The target is the cAMP/cGMP-dependent protein kinase from Legionella.

Target sequence: MNKADLHNCVLFKGIDEKYIDDFLENCEEVELPEGEFLFHQNEIGDSMYIVEQGELQIILDQNSTDSNPQEEQVIGVLKSGALFGELCVFGQLKRAASIRALVDCRLLKIEGEDFRIRIYSKDLDALLICYNIAKLLSQRFITLLSLRPSLNM

Starting minibinder sequence: DEEKLFESFKELQKLAEKSKSENLKKITKGMGDFIKEAEENNHSEEQKKILFGALLIFALAFIAFIKAFQQ

All structures and binding outcomes described here come from a computational model and have not been measured.

## Round 1: position 41

With tyrosine in place of binder Asn41, the predicted interaction with the target is greatly weakened. Asn41 lies in the loop between helices 2 and 3 and only grazes target Lys122. The variant cannot be placed reliably on the target, and so slight an original contact does not explain the loss. The starting design remains the parent sequence.

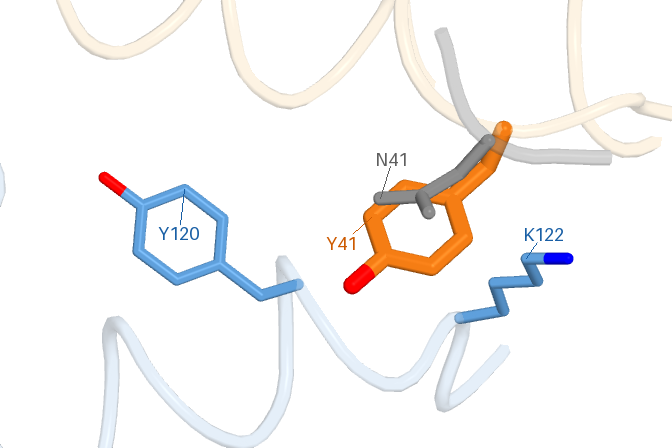
Tyrosine in place of binder Asn41, overlaid on the parent pose near target Tyr120 and Lys122, with the old side chain gray, the new one orange and target residues blue. The close-ups each come from a single predicted structure, whose polar contacts are dashed; the description keeps to bonds found in a majority of the models.

## Round 2: position 51

The binder receives isoleucine in place of Leu51, and the outcome is a steep decline in predicted binding. From helix 3, Leu51 rests against target Ile119 and Leu127, whereas the variant has no dependable binding geometry. Isoleucine is similarly hydrophobic but branches closer to the backbone, which suggests that shape matters here. Leucine is retained.

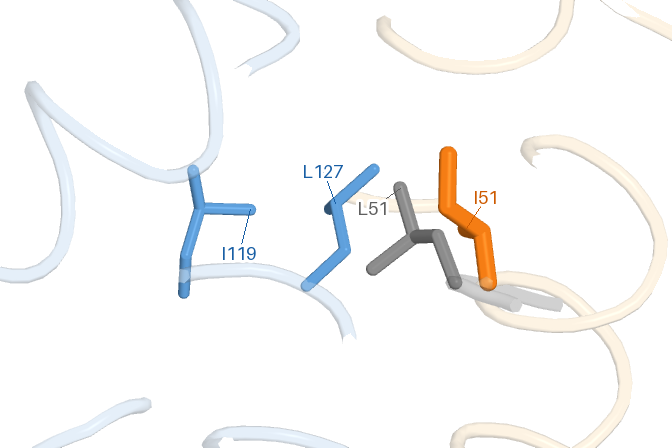
Isoleucine in place of binder Leu51, with target Ile119 and Leu127.

## Round 3: positions 43 and 55

For lysine in place of binder His43 together with tryptophan in place of Leu55, the computed effect on binding is strongly unfavorable. The loop residue His43 contacts target Lys122, while Leu55 in helix 3 just reaches target Phe90. No convincing complex emerges for the variant. Repulsion between lysines or crowding by tryptophan could be responsible, but the edits are not separated, and neither is kept.

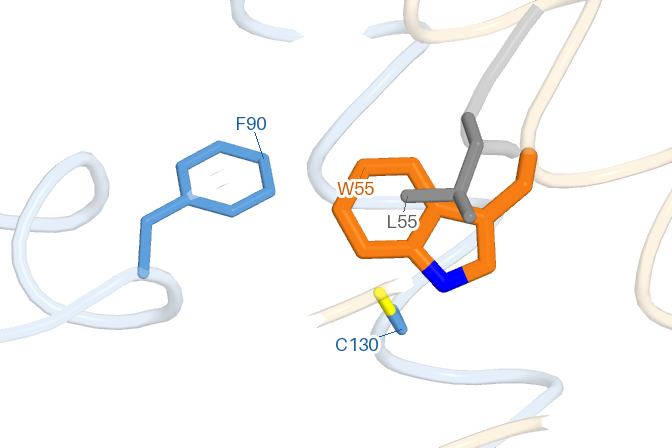
Tryptophan in place of binder Leu55, overlaid on the parent pose, with target Phe90 and Cys130.

## Round 4: position 54

With tyrosine in place of binder Ala54, affinity is estimated to be far lower than that of the parent sequence. The alanine methyl group sits where helix 3 meets target Cys130 and Tyr131. The variant's placement is uncertain, but a phenol ring probably needs more room than these closely packed helices allow. Alanine stays.

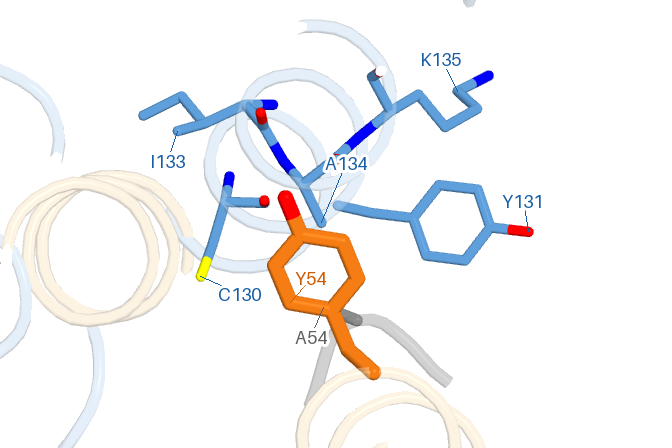
Tyrosine in place of binder Ala54, overlaid on the parent pose, with target Cys130, Tyr131, Ile133, Ala134 and Lys135.

## Round 5: position 50

Aspartate in place of binder Ile50 severely weakens the modelled interaction. Ile50, in helix 3, makes hydrophobic contact with target Leu127 and Leu128, and the variant yields no trustworthy bound arrangement. Aspartate would both remove nonpolar surface and bring a charge against leucines that cannot compensate for its lost hydration. The edit is dropped.

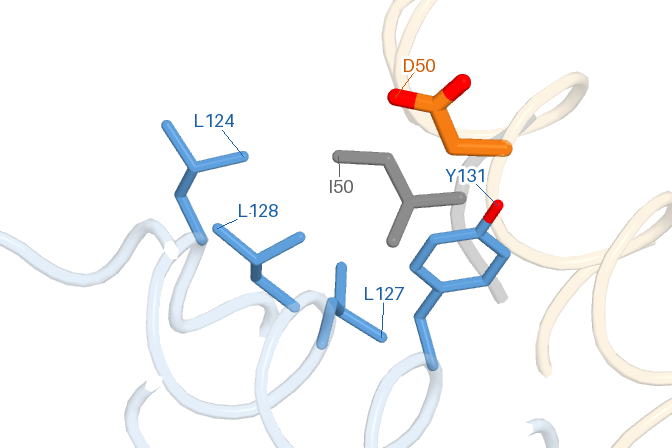
Aspartate in place of binder Ile50, with target Leu124, Leu127, Leu128 and Tyr131.

## Round 6: position 54

The edit is valine in place of binder Ala54, and predicted binding declines sharply. Alanine's fit against target Cys130 and Tyr131 gives way to a poorly defined complex. Valine is much smaller than tyrosine, so the result suggests that even a modest gain in bulk is too much here. The parent sequence is unchanged.

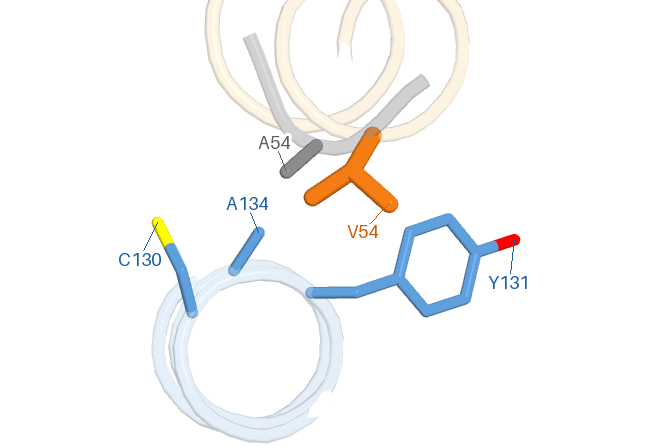
Valine in place of binder Ala54, overlaid on the parent pose, with target Cys130, Tyr131 and Ala134.

## Round 7: positions 58 and 65

Leucine in place of binder Phe58, combined with alanine in place of Phe65, has a highly unfavorable predicted effect on binding. Both rings project from helix 3, Phe58 onto target Phe90, Ile133, Ala134 and Leu137, and Phe65 onto target Phe141, Leu144 and Leu145. The variant cannot be positioned with confidence. Lost hydrophobic packing is a likely cause, although each edit's share is unknown. Both phenylalanines remain.

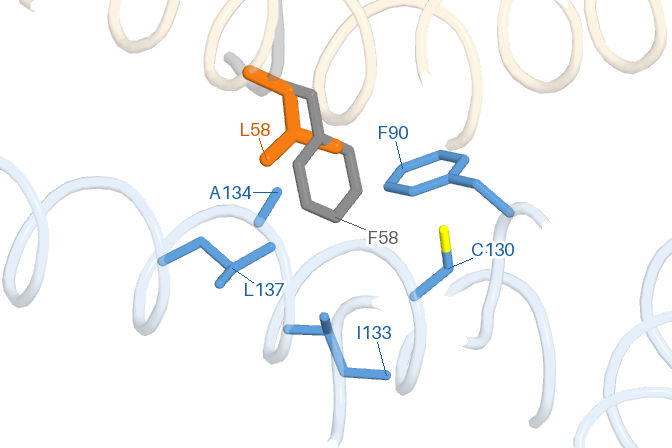
Leucine in place of binder Phe58, with target Phe90, Cys130, Ile133, Ala134 and Leu137.

## Round 8: positions 42 and 54

With glutamate in place of binder Asn42 and leucine in place of Ala54, expected affinity falls far below that of the parent sequence. In the parent, the loop backbone at Asn42 hydrogen-bonds to target Lys122, and Ala54 abuts target Cys130 and Tyr131. The variant's contacts cannot be assigned. The result is consistent with crowding at position 54, though glutamate may also contribute. Neither edit is carried forward.

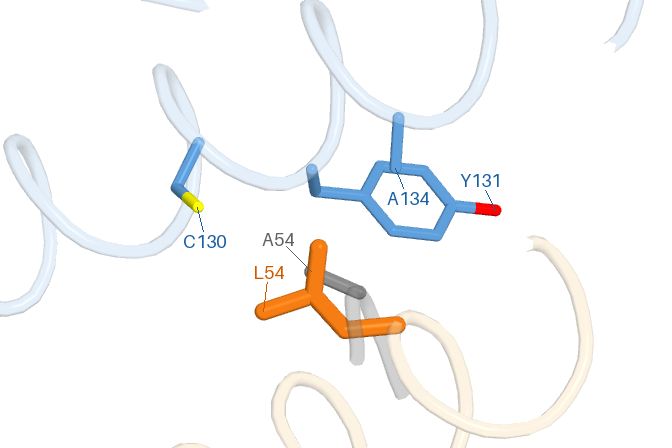
Leucine in place of binder Ala54, with target Cys130, Tyr131 and Ala134.

## Round 9: positions 47 and 69

In the variant with tryptophan in place of binder Gln47 and isoleucine in place of Phe69, the computed interaction is much weaker. Gln47, early in helix 3, hydrogen-bonds to the backbone of target Lys122 and lies against that residue and Leu127. At the far end, binder Phe69 touches target Leu145. The variant has no well-supported binding mode. Losing the glutamine's hydrogen bond is one possible reason, but neither edit is tested alone, and both are discarded.

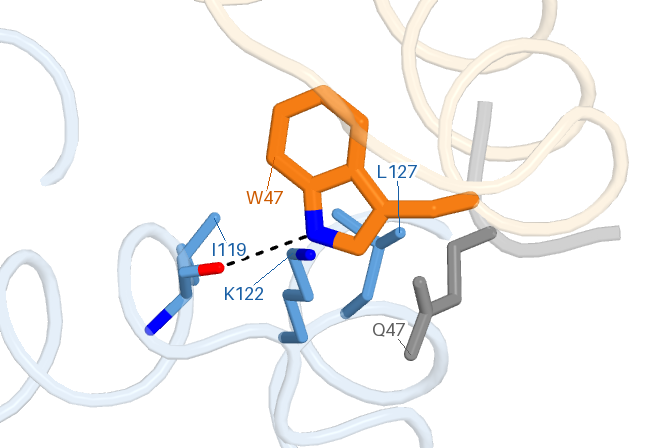
Tryptophan in place of binder Gln47, with target Ile119, Lys122 and Leu127.

## Round 10: position 37

The binder receives aspartate in place of Glu37, and the outcome is an improvement in predicted binding. This helix 2 position contacts target Tyr120 both before and after the edit, while the backbone hydrogen bond from binder Asn42 to target Lys122 disappears. These contacts do not explain the gain, although a shorter, less flexible acid may settle more readily beside Tyr120. Asp37 enters the parent sequence.

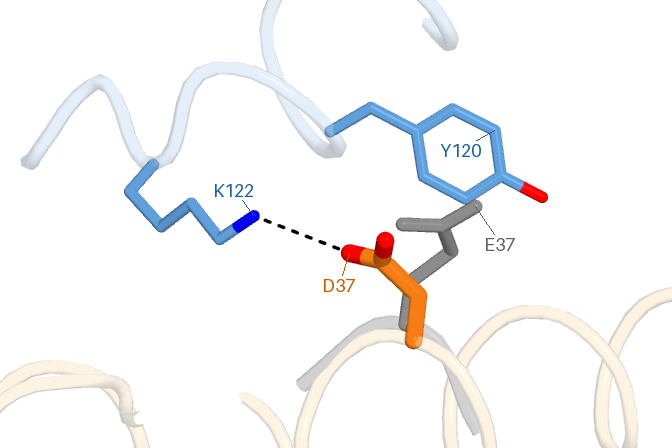
Aspartate in place of binder Glu37, with target Tyr120 and Lys122.

## Round 11: position 30

For leucine in place of binder Gly30, the modelled effect on binding is strongly unfavorable. Gly30, in helix 2, makes only marginal contact with target Phe90. Leucine presses against target Phe90 and Gly91, and binder Ile50 newly reaches target Leu124. Added contact need not mean a better fit, and the bulky side chain may strain the packing around Phe90. The edit is not kept.

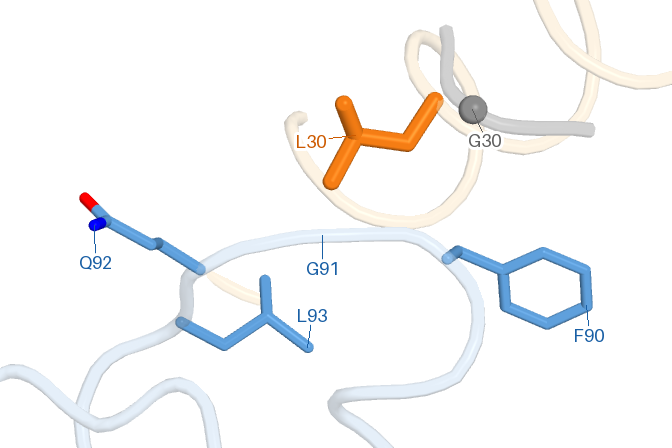
Leucine in place of binder Gly30, with target Phe90, Gly91, Gln92 and Leu93.

## Round 12: positions 30 and 34

With alanine in place of binder Gly30 and methionine in place of Phe34, affinity is estimated to be higher than that of the parent sequence. Ala30 rests on target Phe90, which glycine only brushes. One turn along helix 2, Phe34 contacts target Phe90, Arg116, Ile119 and Tyr120, whereas Met34 contacts target Val89 and Phe90.

Alanine may fill a small gap and stabilize the helix without leucine's bulk, and flexible methionine may adapt well to the surface around Phe90. The gain cannot be assigned to either edit, and both join the parent sequence.

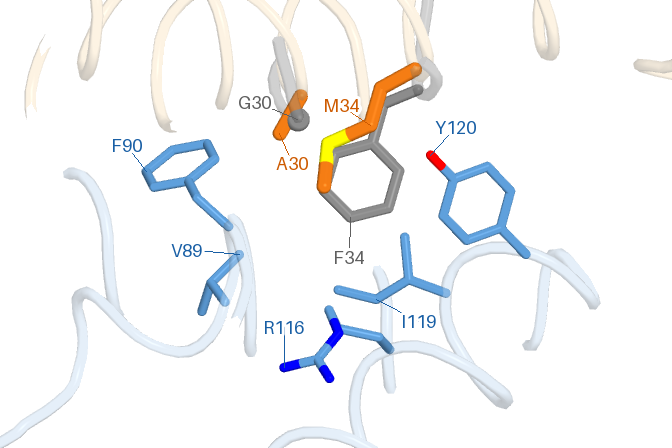
Alanine in place of binder Gly30 and methionine in place of Phe34, with target Val89, Phe90, Arg116, Ile119 and Tyr120.

## Round 13: position 50

Tryptophan in place of binder Ile50 greatly weakens the predicted interaction. Isoleucine fits against target Leu127 and Leu128, but the variant has no reliable position on the target. Taken with the aspartate result, this suggests that the site needs moderate size as well as nonpolar character. Ile50 is retained.

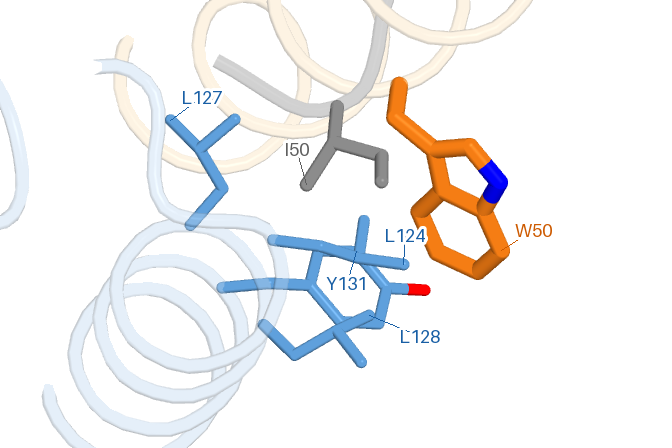
Tryptophan in place of binder Ile50, with target Leu124, Leu127, Leu128 and Tyr131.

## Round 14: positions 37 and 58

The edits are glutamine in place of binder Asp37 and tryptophan in place of Phe58, and computed binding declines steeply. In the current parent sequence, Asp37 forms a salt bridge with target Lys122. Neutral glutamine loses it while staying against target Tyr120.

Trp58 keeps the contacts with target Phe90, Ala134 and Leu137, loses Ile133 and adds Val89 and Cys130. Binder Ile50 also gains contact with target Leu124. The missing charge pair, an oversized ring or both could account for the decline, and neither edit is kept.

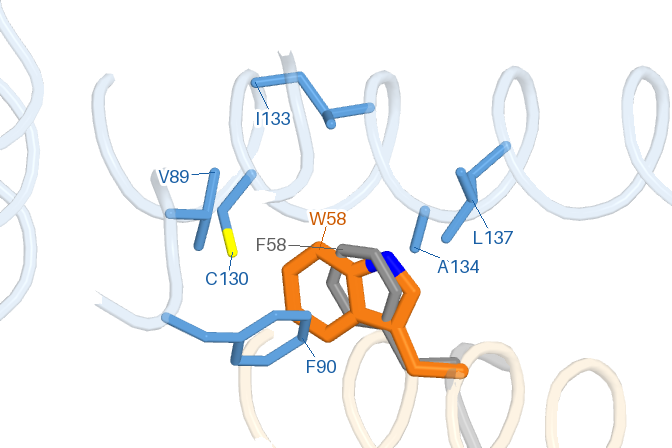
Tryptophan in place of binder Phe58, with target Val89, Phe90, Cys130, Ile133, Ala134 and Leu137.

## Round 15: position 43

Tryptophan in place of binder His43 has a favorable predicted effect on binding. In the current parent sequence, this loop histidine has no persistent contact with the target, whereas tryptophan lies against target Ile119, Lys122 and Leu127. Its broad ring plausibly covers a nonpolar patch that includes the lysine's hydrocarbon chain.

Elsewhere, binder Asn41 gains a backbone hydrogen bond to target Lys122, and binder Phe69 reaches target Met153. The salt bridge from binder Asp37 to Lys122 is lost, so that pairing appears dispensable in this setting. Trp43 is carried forward.

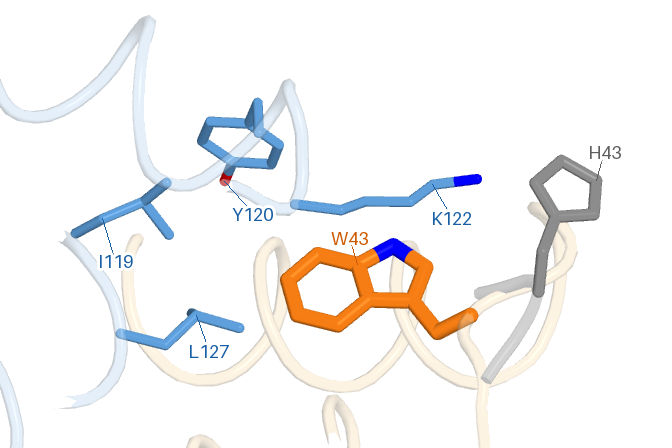
Tryptophan in place of binder His43, with target Ile119, Tyr120, Lys122 and Leu127.

## Round 16: position 69

With arginine in place of binder Phe69, estimated affinity is close to that of the parent sequence. Phe69 contacts target Leu145, Arg148 and Met153, while arginine finds no lasting partner. Binder Phe65 also loses contact with target Leu144, and binder Ala68 loses its backbone hydrogen bond to target Arg148. These contacts near the tip of helix 3 therefore seem to contribute little. The parent sequence keeps Phe69.

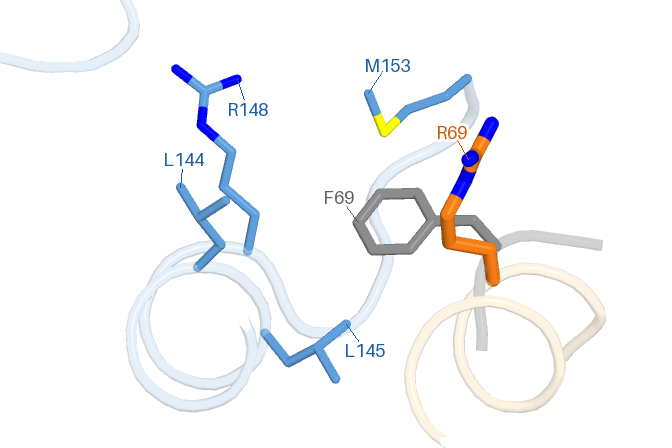
Arginine in place of binder Phe69, with target Leu144, Leu145, Arg148 and Met153.

## Round 17: positions 58 and 62

In the variant with leucine in place of binder Phe58 and arginine in place of Phe62, the modelled interaction is severely weakened. Leu58 still meets target Phe90, Ala134 and Leu137 but no longer reaches Ile133. Phe62, in helix 3, nestles among target Leu87, Phe90, Leu137 and Phe141, whereas Arg62 only skims Phe141.

Binder Lys26 gains a hydrogen bond to the backbone of target Gln92, and binder Phe69 loses target Met153. Thinner packing and a charge at the hydrophobic center probably outweigh the new bond, though the two edits cannot be judged separately. Both are dropped.

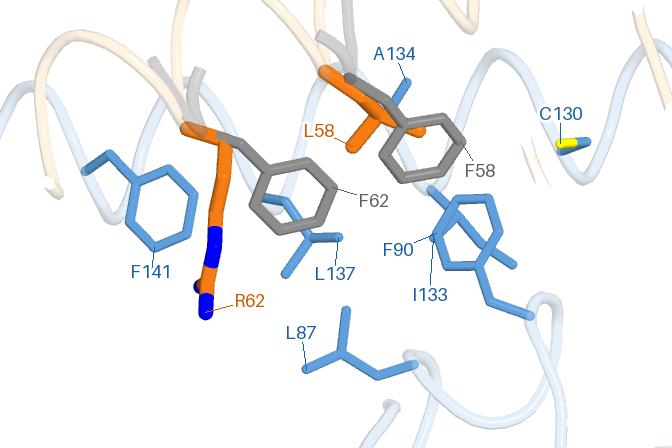
Leucine in place of binder Phe58 and arginine in place of Phe62, with target residues including Leu87, Phe90, Ile133, Leu137 and Phe141.

## Final design and target preferences

The best design in the series carries Ala30, Met34, Asp37 and Trp43, and is predicted to bind far better than the starting sequence, with a confidently modelled interface.

Final sequence: DEEKLFESFKELQKLAEKSKSENLKKITKAMGDMIKDAEENNWSEEQKKILFGALLIFALAFIAFIKAFQQ

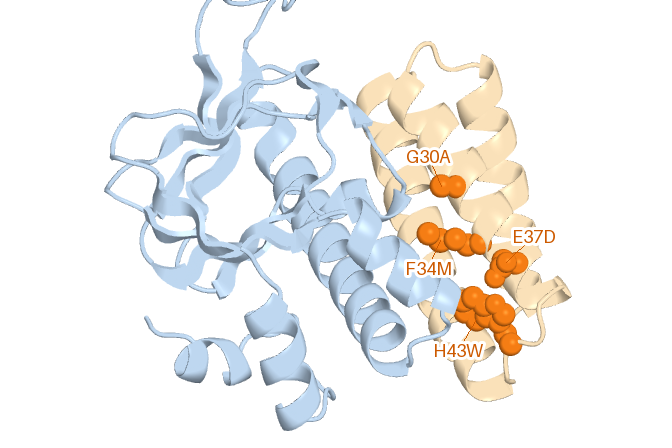
The final complex, with the target pale blue, the binder pale orange and the side chains that differ from the start as orange spheres.

The predictions favor a closely fitted hydrophobic face on binder helix 3. Phe58, Phe62 and Phe65 cover the target surface around Phe90, Leu137 and Phe141, although the support for keeping these rings comes from paired edits. The same helix does best with alanine at position 54, against target Cys130 and Tyr131, and with the medium-sized aliphatic residues Ile50 and Leu51 against target Leu127.

On binder helix 2, the favored combination is a small alanine at position 30 and a flexible methionine at 34 over target Phe90, with a short acid at 37 beside target Tyr120. The binder loop benefits from a large aromatic residue at position 43. Around it in the final model, the backbones of Asn41 and Asn42 and the side chain of Gln47 hydrogen-bond to target Lys122.

The predictions disfavor side chains larger than alanine at binder position 54, leucine at 30, aspartate or tryptophan at 50, isoleucine at 51 and tyrosine at 41. They also disfavor the tested combinations that shrink, enlarge or add charge to the central phenylalanines. Position 69 appears more forgiving, accepting arginine with little change in predicted binding.